# Recognizing a strand and a helix on a STAS domain

An exposed strand beside a helix poses two chemical problems at once. The strand offers backbone groups that need well-aligned hydrogen-bond partners, while the helix offers nonpolar side chains interspersed with charges that are costly to remove from water. The target here, a STAS domain-containing protein from Sporomusa, presents such a site to a 75-residue minibinder.

Target sequence: MTLQIRSNEEKVDLLIEGDIYEEHAECLRDMTFSYARRGIKKLDIQLCSTYYISSKGKQCLRLMKDTLDGQGVQVLFKPKL

Starting binder sequence: QSELKRVAKGAKKARKELLKEQRENNREIDVYNFLKSMIALRRARKETRDEEDKRQIDEVLELLLEAVSSVPLPP

Structure prediction before any mutation:
């Protein structure tokens, strides 16, 4: 998995390449929670060349999105999980 | 414990590289080595039973998270 970050004052764009396992999803969760603490309100997560996301990885990412939604942070996956 | 010290040293180096890239590249940041360091620290945290080791790992992880989440926004 590789990750590139592009951001502005309101939004962070994450470009993810490759497959996602639980450990990757946990790191992504911790990073996005850190952005939320800084006041970022929108996170766009683009999945490029991602052919596989492990079951536990998907669960982690969905819980991450739900938690951030509850905090007023919009998370968009492209494509949708 | 020399494994933990090596992982923590590598993580601090990856943080320095990230901060340097932030000063030089303000639009897109490649965080591959940074992510590898976070994964290695999280694995080490899961494996240890020493609470002081966990505290030290958490401290380094927080430094990494502060660095990555402070990426400057382009004007």
């Amino acid at each position: 998995m590789t990750l590139q970050i592009r951001s502005n004052e309101e939004k962070v764009d994450l470009l993810i390449e490759g497959d996602i396992y639980e450990e990757h999803a946990e790191c992504l969760r911790d990073m996005t929670f850190s952005y939320a603490r800084r006041g970022i309100k929108k996170l766009d997560i683009q999945l490029c060349s991602t052919y596989y996301i492990s079951s536990k990885g998907k669960q982690c990412l969905r819980l991450m999105k739900d938690t951030l939604d509850g905090q007023g942070v919009q998370v968009l996956f492209k494509p949708k999980l | 414990q020399s494994e933990l010290k090596r992982v923590a040293k590598g993580a601090k180096k990856a943080r320095k590289e990230l901060l340097k890239e932030q000063r030089e590249n303000n639009r897109e940041i490649d965080v591959y080595n940074f992510l590898k360091s976070m994964i290695a620290l999280r694995r080490a945290r899961k494996e240890t039973r020493d609470e002081e080791d966990k505290r030290q790992i958490d401290e380094v992880l927080e430094l990494l998270l502060e660095a990555v989440s402070s990426v400057p926004l382009p004007p």

All structures and outcomes below are computed from models of the binding interface, not measured. Mutations are always in the binder, and each variant is compared with the parent sequence, meaning the best design up to that point.

## The third helix and the flanking loops

The first variant combines L65Q and V71I. In the binder's third helix, Leu65 rests against target Asp30 and Met31 and hydrogen-bonds through its backbone to target Ser34, while Val71 grazes target Ser7. Our calculations indicate that the pair strongly disfavors complex formation. No reliable bound arrangement emerges. A polar amide may be a poor cover for methionine, although the two mutations cannot be separated.

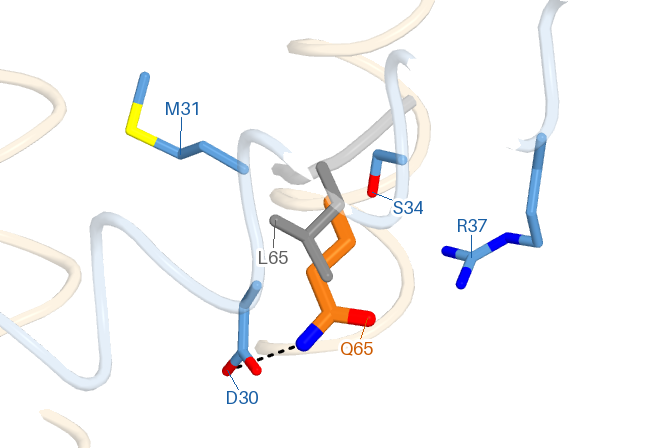
L65Q beside target Asp30, Met31, Ser34 and Arg37, with the old side chain gray, the new one orange and target residues blue. Throughout, dashed lines are the polar contacts of just the one model drawn; the description keeps to bonds found in a majority of the models.

Next come D30T, V68R and P72N. Binder Val68 contacts target Met31 and makes a backbone hydrogen bond to target Tyr35; the loop residues Asp30 and Pro72 only skim the target strand. In the models, this variant looks like a worse binder than the parent sequence. Its placement is uncertain, possibly because arginine brings a charge into nonpolar surroundings.

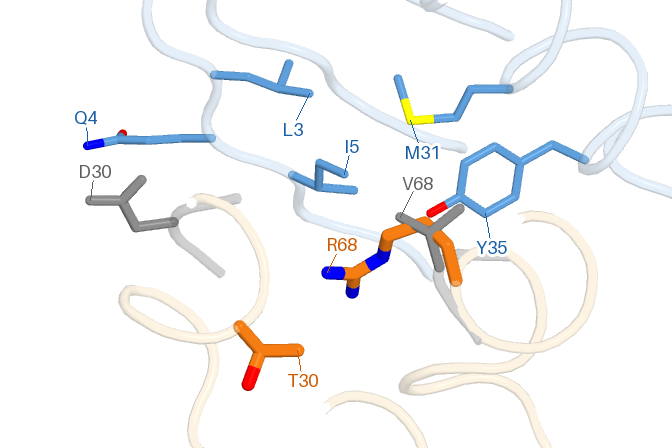
V68R and D30T with target Leu3, Gln4, Ile5, Met31 and Tyr35.

The binder is altered by L73D, at a tail leucine that brushes target Ser7, Asn8 and Glu9. Its predicted grip stays about as it was. The aspartate retains only a marginal contact with target Glu9, suggesting that the position contributes little in this parent sequence. The mutation is not kept.

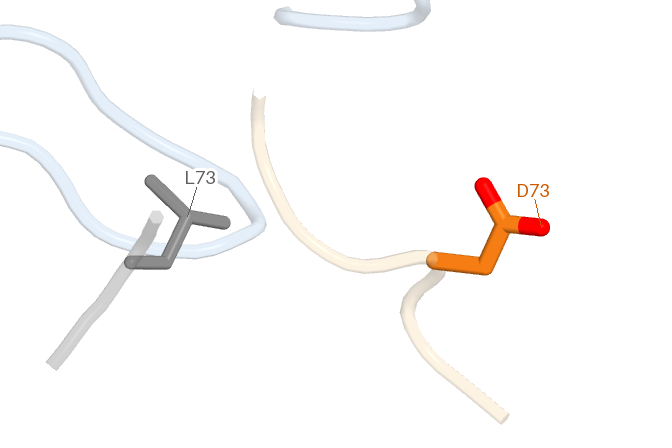
L73D, with the old binder laid onto the new pose and no target residue close enough to draw.

I29T and V68M change binder Ile29, which pairs backbone to backbone with target Ile5, and the valine that meets target Met31. The calculations indicate that complex formation is strongly disfavored. The binder has no dependable position on the target, so disturbed strand pairing and crowding by the longer methionine both remain conjectures.

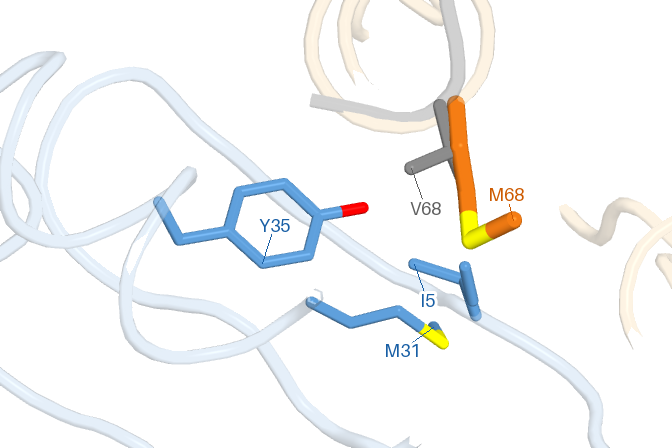
V68M with target Ile5, Met31 and Tyr35.

V68A shortens that same valine, and L73D accompanies it at the lightly engaged tail. This variant is predicted to be a far worse binder than the parent sequence. The models settle on no convincing complex. Lost packing against target Met31 is plausible, since L73D alone is neutral here, but the mutations may also act jointly.

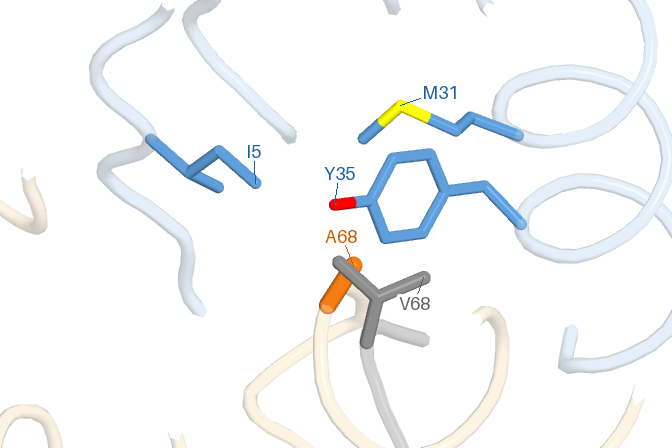
V68A with target Ile5, Met31 and Tyr35.

## The second helix

S37A, R42L and S70E arrive together. Binder Arg42 forms salt bridges with target Glu26 and Asp30, although it also lies near the like charge of target Arg29. Binder Ser37 has no steady partner, and Ser70 just reaches target Arg38. The modelled grip is greatly loosened, and the new contacts cannot be established. Losing the salt bridges could contribute, but either serine replacement could also be responsible.

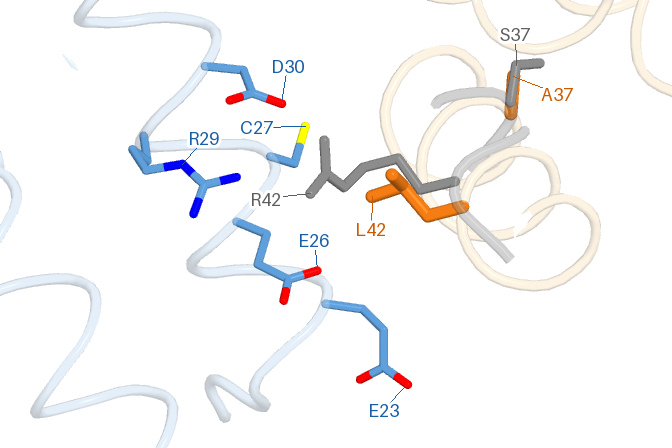
R42L and S37A with target Glu23, Glu26, Cys27, Arg29 and Asp30.

R43M and K46E replace binder Arg43 and Lys46, which form salt bridges with target Glu23 and Glu26, respectively. Our calculations indicate that this strongly disfavors association. No trustworthy complex results, probably because removing positive charges and adding a negative one suits an acidic patch poorly. The starting design remains the parent sequence.

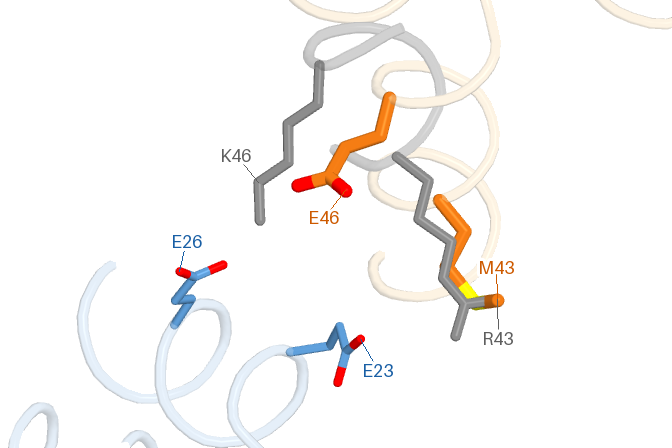
R43M and K46E with target Glu23 and Glu26.

Y32T changes a tyrosine at the start of the second helix that leans on target Thr2. In the predictions, the variant looks like a far better binder, and it becomes the parent sequence. Thr32 keeps that contact and adds a hydrogen bond to the backbone of target Leu3. Binder Glu28 and Asp30 now meet target Gln4, and the backbone of binder Glu66 bonds to target Arg38, although Lys46 loses its salt bridge. A small hydroxyl-bearing side chain probably lets the binder fit more closely along the strand.

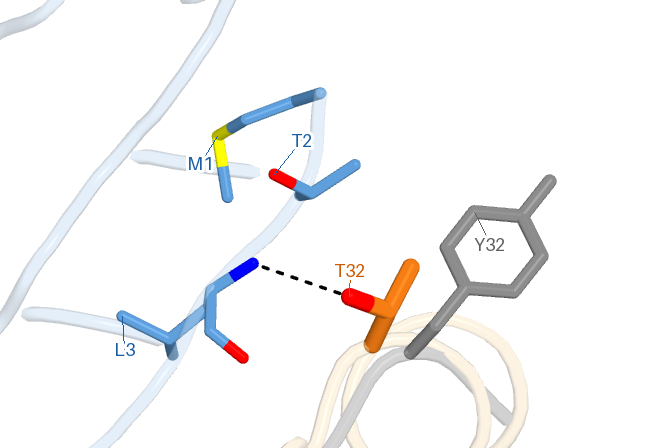
Y32T with target Met1, Thr2 and Leu3.

## Along the target helix and its neighboring strand

The binder is altered by S69L. Ser69 hydrogen-bonds to target Ser34 and Arg38 and lies against target Tyr35. The predicted grip is loosened. Leucine touches the same residues but has no hydroxyl, and the backbone bonds from binder Leu65 to target Ser34 and from binder Glu66 to target Arg38 disappear. Serine appears to support a close polar junction between the helices.

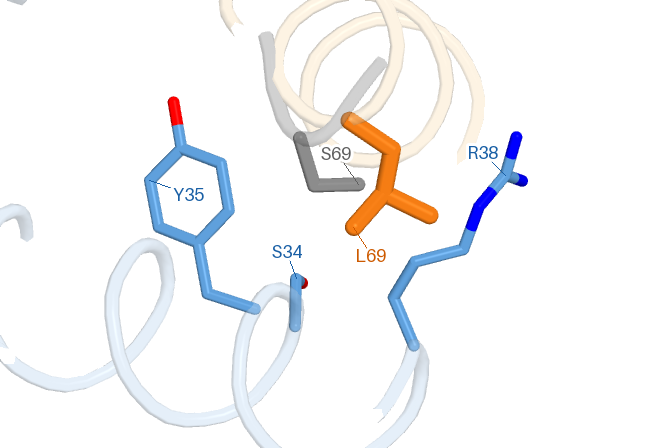
S69L with target Ser34, Tyr35 and Arg38.

M38Y, V68A and P72L are combined. Binder Met38 covers target Cys27 and Met31, Val68 also meets that methionine, and the Pro72 backbone bonds to target Ser7. The calculations indicate a roughly neutral effect on complex formation, and the parent sequence stays. Tyr38 hydrogen-bonds to target Asp30, and Leu72 reaches target Val12, Tyr35 and Ile40, but neither Tyr38 nor Ala68 covers target Met31. Gains and losses may cancel.

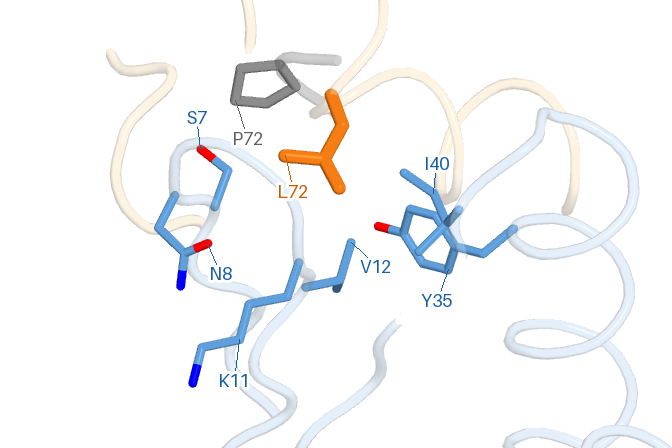
P72L with target residues including Ser7, Val12, Tyr35 and Ile40.

V31I and E66F act on separate parts of the site. Binder Val31 pairs with the backbone of target Leu3 and nestles against target Leu3 and Ile5; the Glu66 backbone bonds to target Arg38. The variant is predicted to bind less well than the parent sequence. Ile31 additionally reaches target Met31, which binder Met38 no longer covers, and Phe66 trades the hydrogen bond for packing. Either added bulk could shift the fit.

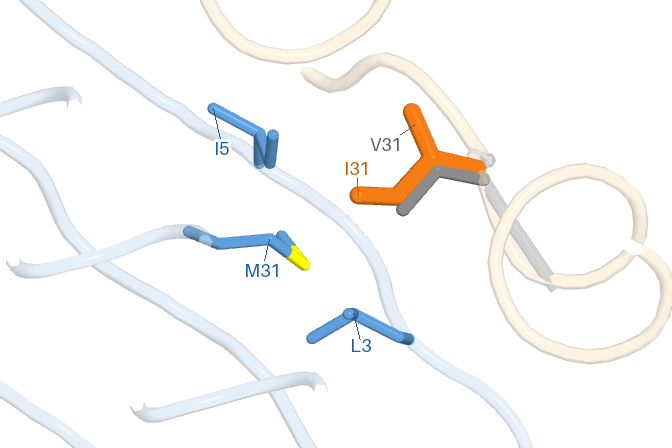
V31I with target Leu3, Ile5 and Met31.

M38Y and V68L alter two binder residues that share target Met31. The computed grip is essentially unchanged, and neither mutation is retained. Leu68 contacts target Ile5 as well as Met31, while Tyr38 again exchanges that methionine for target Asp30. Binder Leu35 loses contact with target Leu3. A somewhat larger aliphatic residue thus seems tolerable at position 68, at least beside Tyr38.

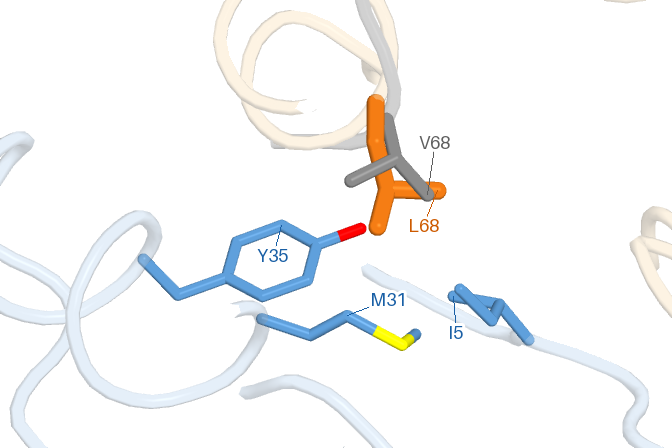
V68L with target Ile5, Met31 and Tyr35.

S69L is paired with P72L, replacing the serine bonded to target Ser34 and Arg38 and the proline bonded to target Ser7. Our calculations indicate that the pair disfavors complex formation. Leu72 finds target Tyr35 and Ile40, but the serine's hydrogen bonds vanish, as do those from the backbone of binder Leu65 and Glu66. The extra nonpolar contact apparently does not repay this loss.

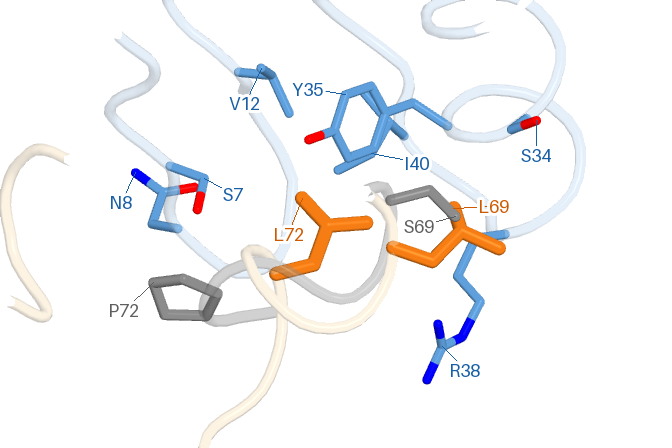
P72L and S69L with target residues including Ser7, Ser34, Tyr35, Arg38 and Ile40.

V31A, R42L and P75Q replace the valine against target Leu3 and Ile5, the arginine bridging target Glu26 and Asp30, and a terminal proline with no lasting contact. The modelled variant looks like a better binder, and all three mutations are carried forward. Ala31 preserves the strand contacts, and Leu42 settles on target Cys27. Binder Lys46 gains salt bridges with target Glu23 and Glu26 as Arg43 loses its own, and binder Asp30 hydrogen-bonds to target Gln4. No single mutation can take the credit, but the Arg42 salt bridges appear dispensable here. The earlier result with R42L may reflect its companion mutations or its different parent sequence.

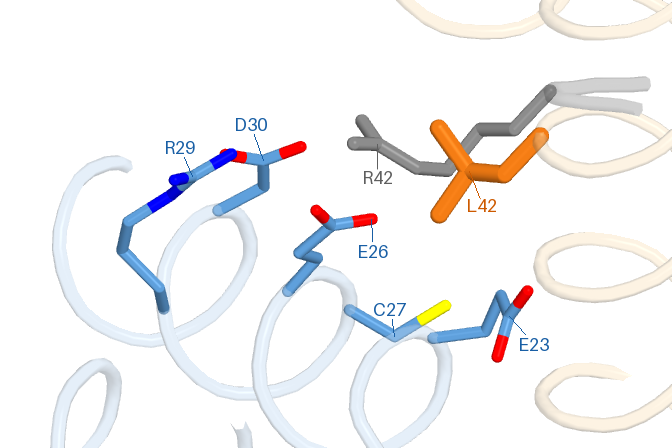
R42L with target Glu23, Glu26, Cys27, Arg29 and Asp30.

The new parent sequence is altered by S69L, where serine still bonds to target Ser34 and Arg38. Its predicted grip is sharply loosened. Leu69 touches both and makes a backbone bond to the arginine, but binder Leu65 and Glu66 again lose their hydrogen bonds. This recurring loss suggests that leucine is too large for the junction.

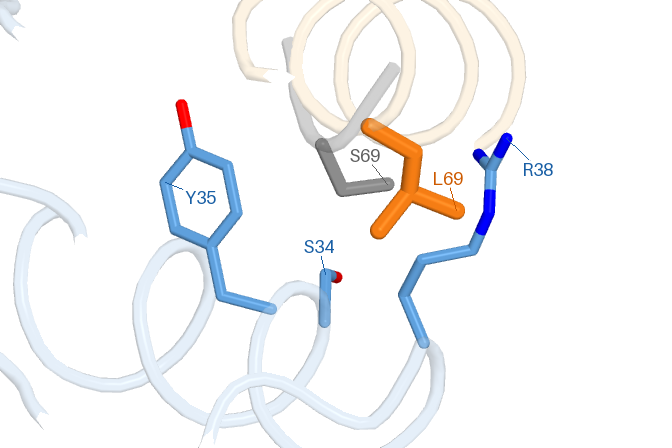
S69L with target Ser34, Tyr35 and Arg38.

## The rim and the nonpolar center

L73D replaces the tail leucine, which now lies at the fringe of target Glu9 and Arg38. The calculations indicate that it strongly disfavors complex formation, leaving no well-defined binding mode. Such faint contacts do not explain the result. A mutation that is neutral in one parent sequence need not be neutral in another.

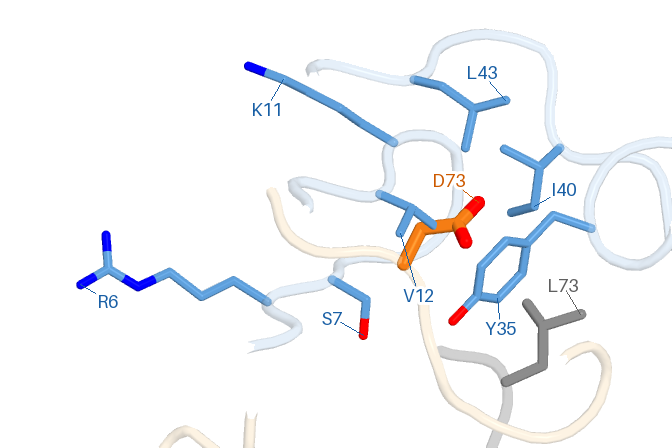
L73D, with the variant laid onto the earlier design's pose and target residues including Ser7, Val12, Tyr35 and Ile40.

L35V and M38Y change the second helix, where Leu35 contacts target Met1, Leu3 and Cys27, and Met38 contacts target Cys27 and Met31. In the models, this looks like neither a better nor a worse binder, and it is not adopted. Val35 keeps the leucine's partners and Tyr38 bonds to target Asp30. Binder Phe34 gains packing, while Leu42 leaves target Cys27 and Leu65 loses its backbone bond, suggesting another even exchange.

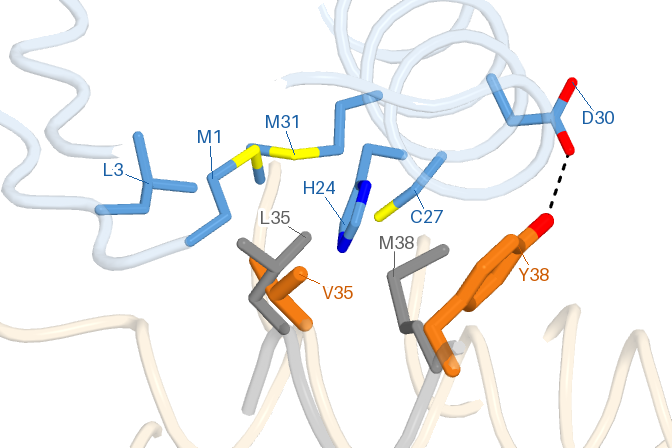
L35V and M38Y with target Met1, Leu3, His24, Cys27, Asp30 and Met31.

The binder is altered by R27E and L35V, affecting a loop arginine that grazes target Ile5, Arg6 and Ser7, and the same central leucine. Its predicted grip is tightened, and both mutations are kept. Val35 retains the leucine's partners, while Glu27 remains peripheral. Binder Phe34 gains contact with target Met31 as Met38 loses it, Ile39 and Arg43 re-engage target Glu23, and Thr32 loses a backbone pairing. Reduced repulsion near target Arg6 may help, as may repacking around valine; neither is tested alone.

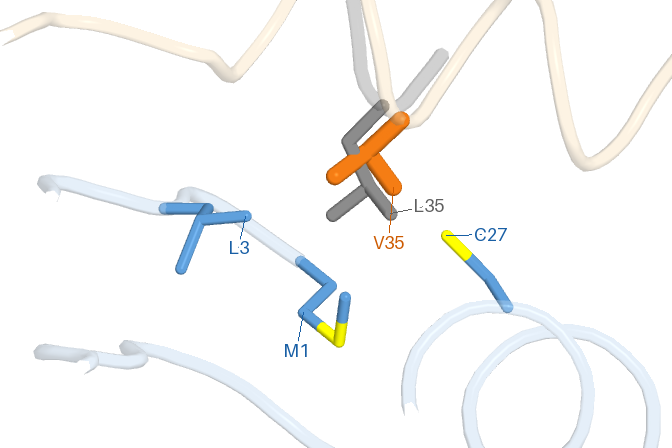
L35V with target Met1, Leu3 and Cys27.

I39V and L64M replace binder Ile39, which rests on target Glu23 and His24, and Leu64, which has no persistent target contact. Our calculations indicate that the pair favors complex formation, and it is carried forward. Val39 keeps the same partners, Met64 stays out of contact, and Thr32 regains its backbone pairing with target Leu3. A subtle resettling of the helices is possible, but the contacts do not show which mutation matters.

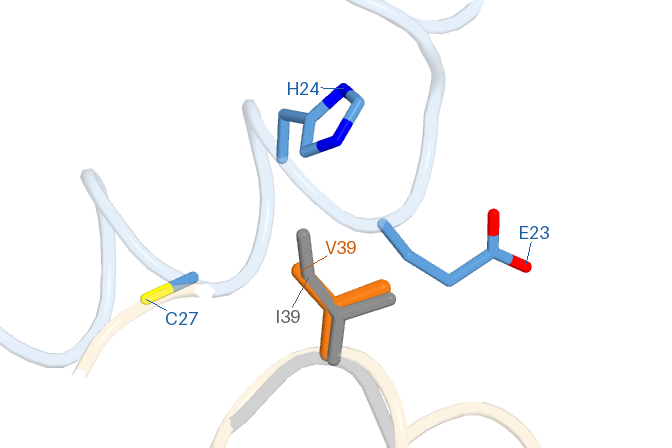
I39V with target Glu23, His24 and Cys27.

## The whole interface

The best design overall carries R27E, V31A, Y32T, L35V, I39V, R42L, L64M and P75Q. It is predicted to bind far better than the starting design, with a well-defined interface.

Final binder sequence: QSELKRVAKGAKKARKELLKEQRENNEEIDATNFVKSMVALLRARKETRDEEDKRQIDEVLELMLEAVSSVPLPQ

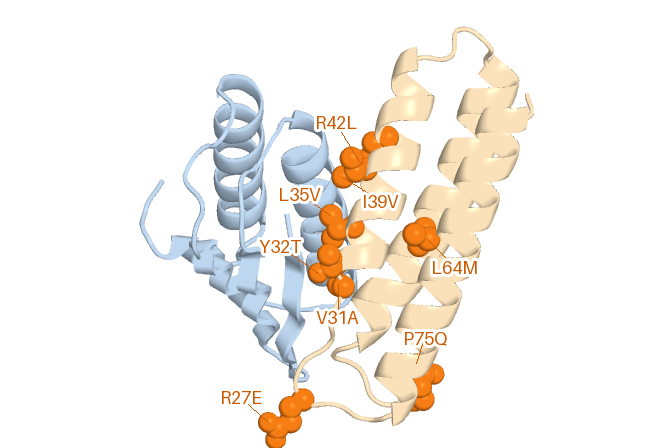
The final complex, with the target pale blue, the binder pale orange and side chains that differ from the start as orange spheres.

Along the target strand, the predictions favor backbone pairing from binder positions 29, 31 and 32 to target Ile5 and Leu3, supported by binder Glu28 and Asp30 against target Arg6 and Gln4. Threonine in place of tyrosine at 32 is the one improvement traced to a single mutation. In the center, they favor nonpolar side chains over target Leu3, Ile5, Cys27 and Met31 and their neighbors: compact ones at binder positions 31, 35 and 39, together with Phe34, Met38, Leu42, Leu65 and Val68. Tyrosine at 38 is tolerated in the combinations tried, without a net gain.

The ends of the target helix call for polar partners. The predictions favor positive charges at binder positions 43 and 46, facing target Glu22, Glu23 and Glu26, and a small hydrogen-bonding serine at 69, beside target Ser34 and Arg38. They argue most consistently against leucine at 69, and against aspartate at 73 in at least one background. On the weaker evidence of combined mutations, they also discourage polar residues at 65 or 68, methionine at 68 together with threonine at 29, and loss of the positive charges facing the acidic patch.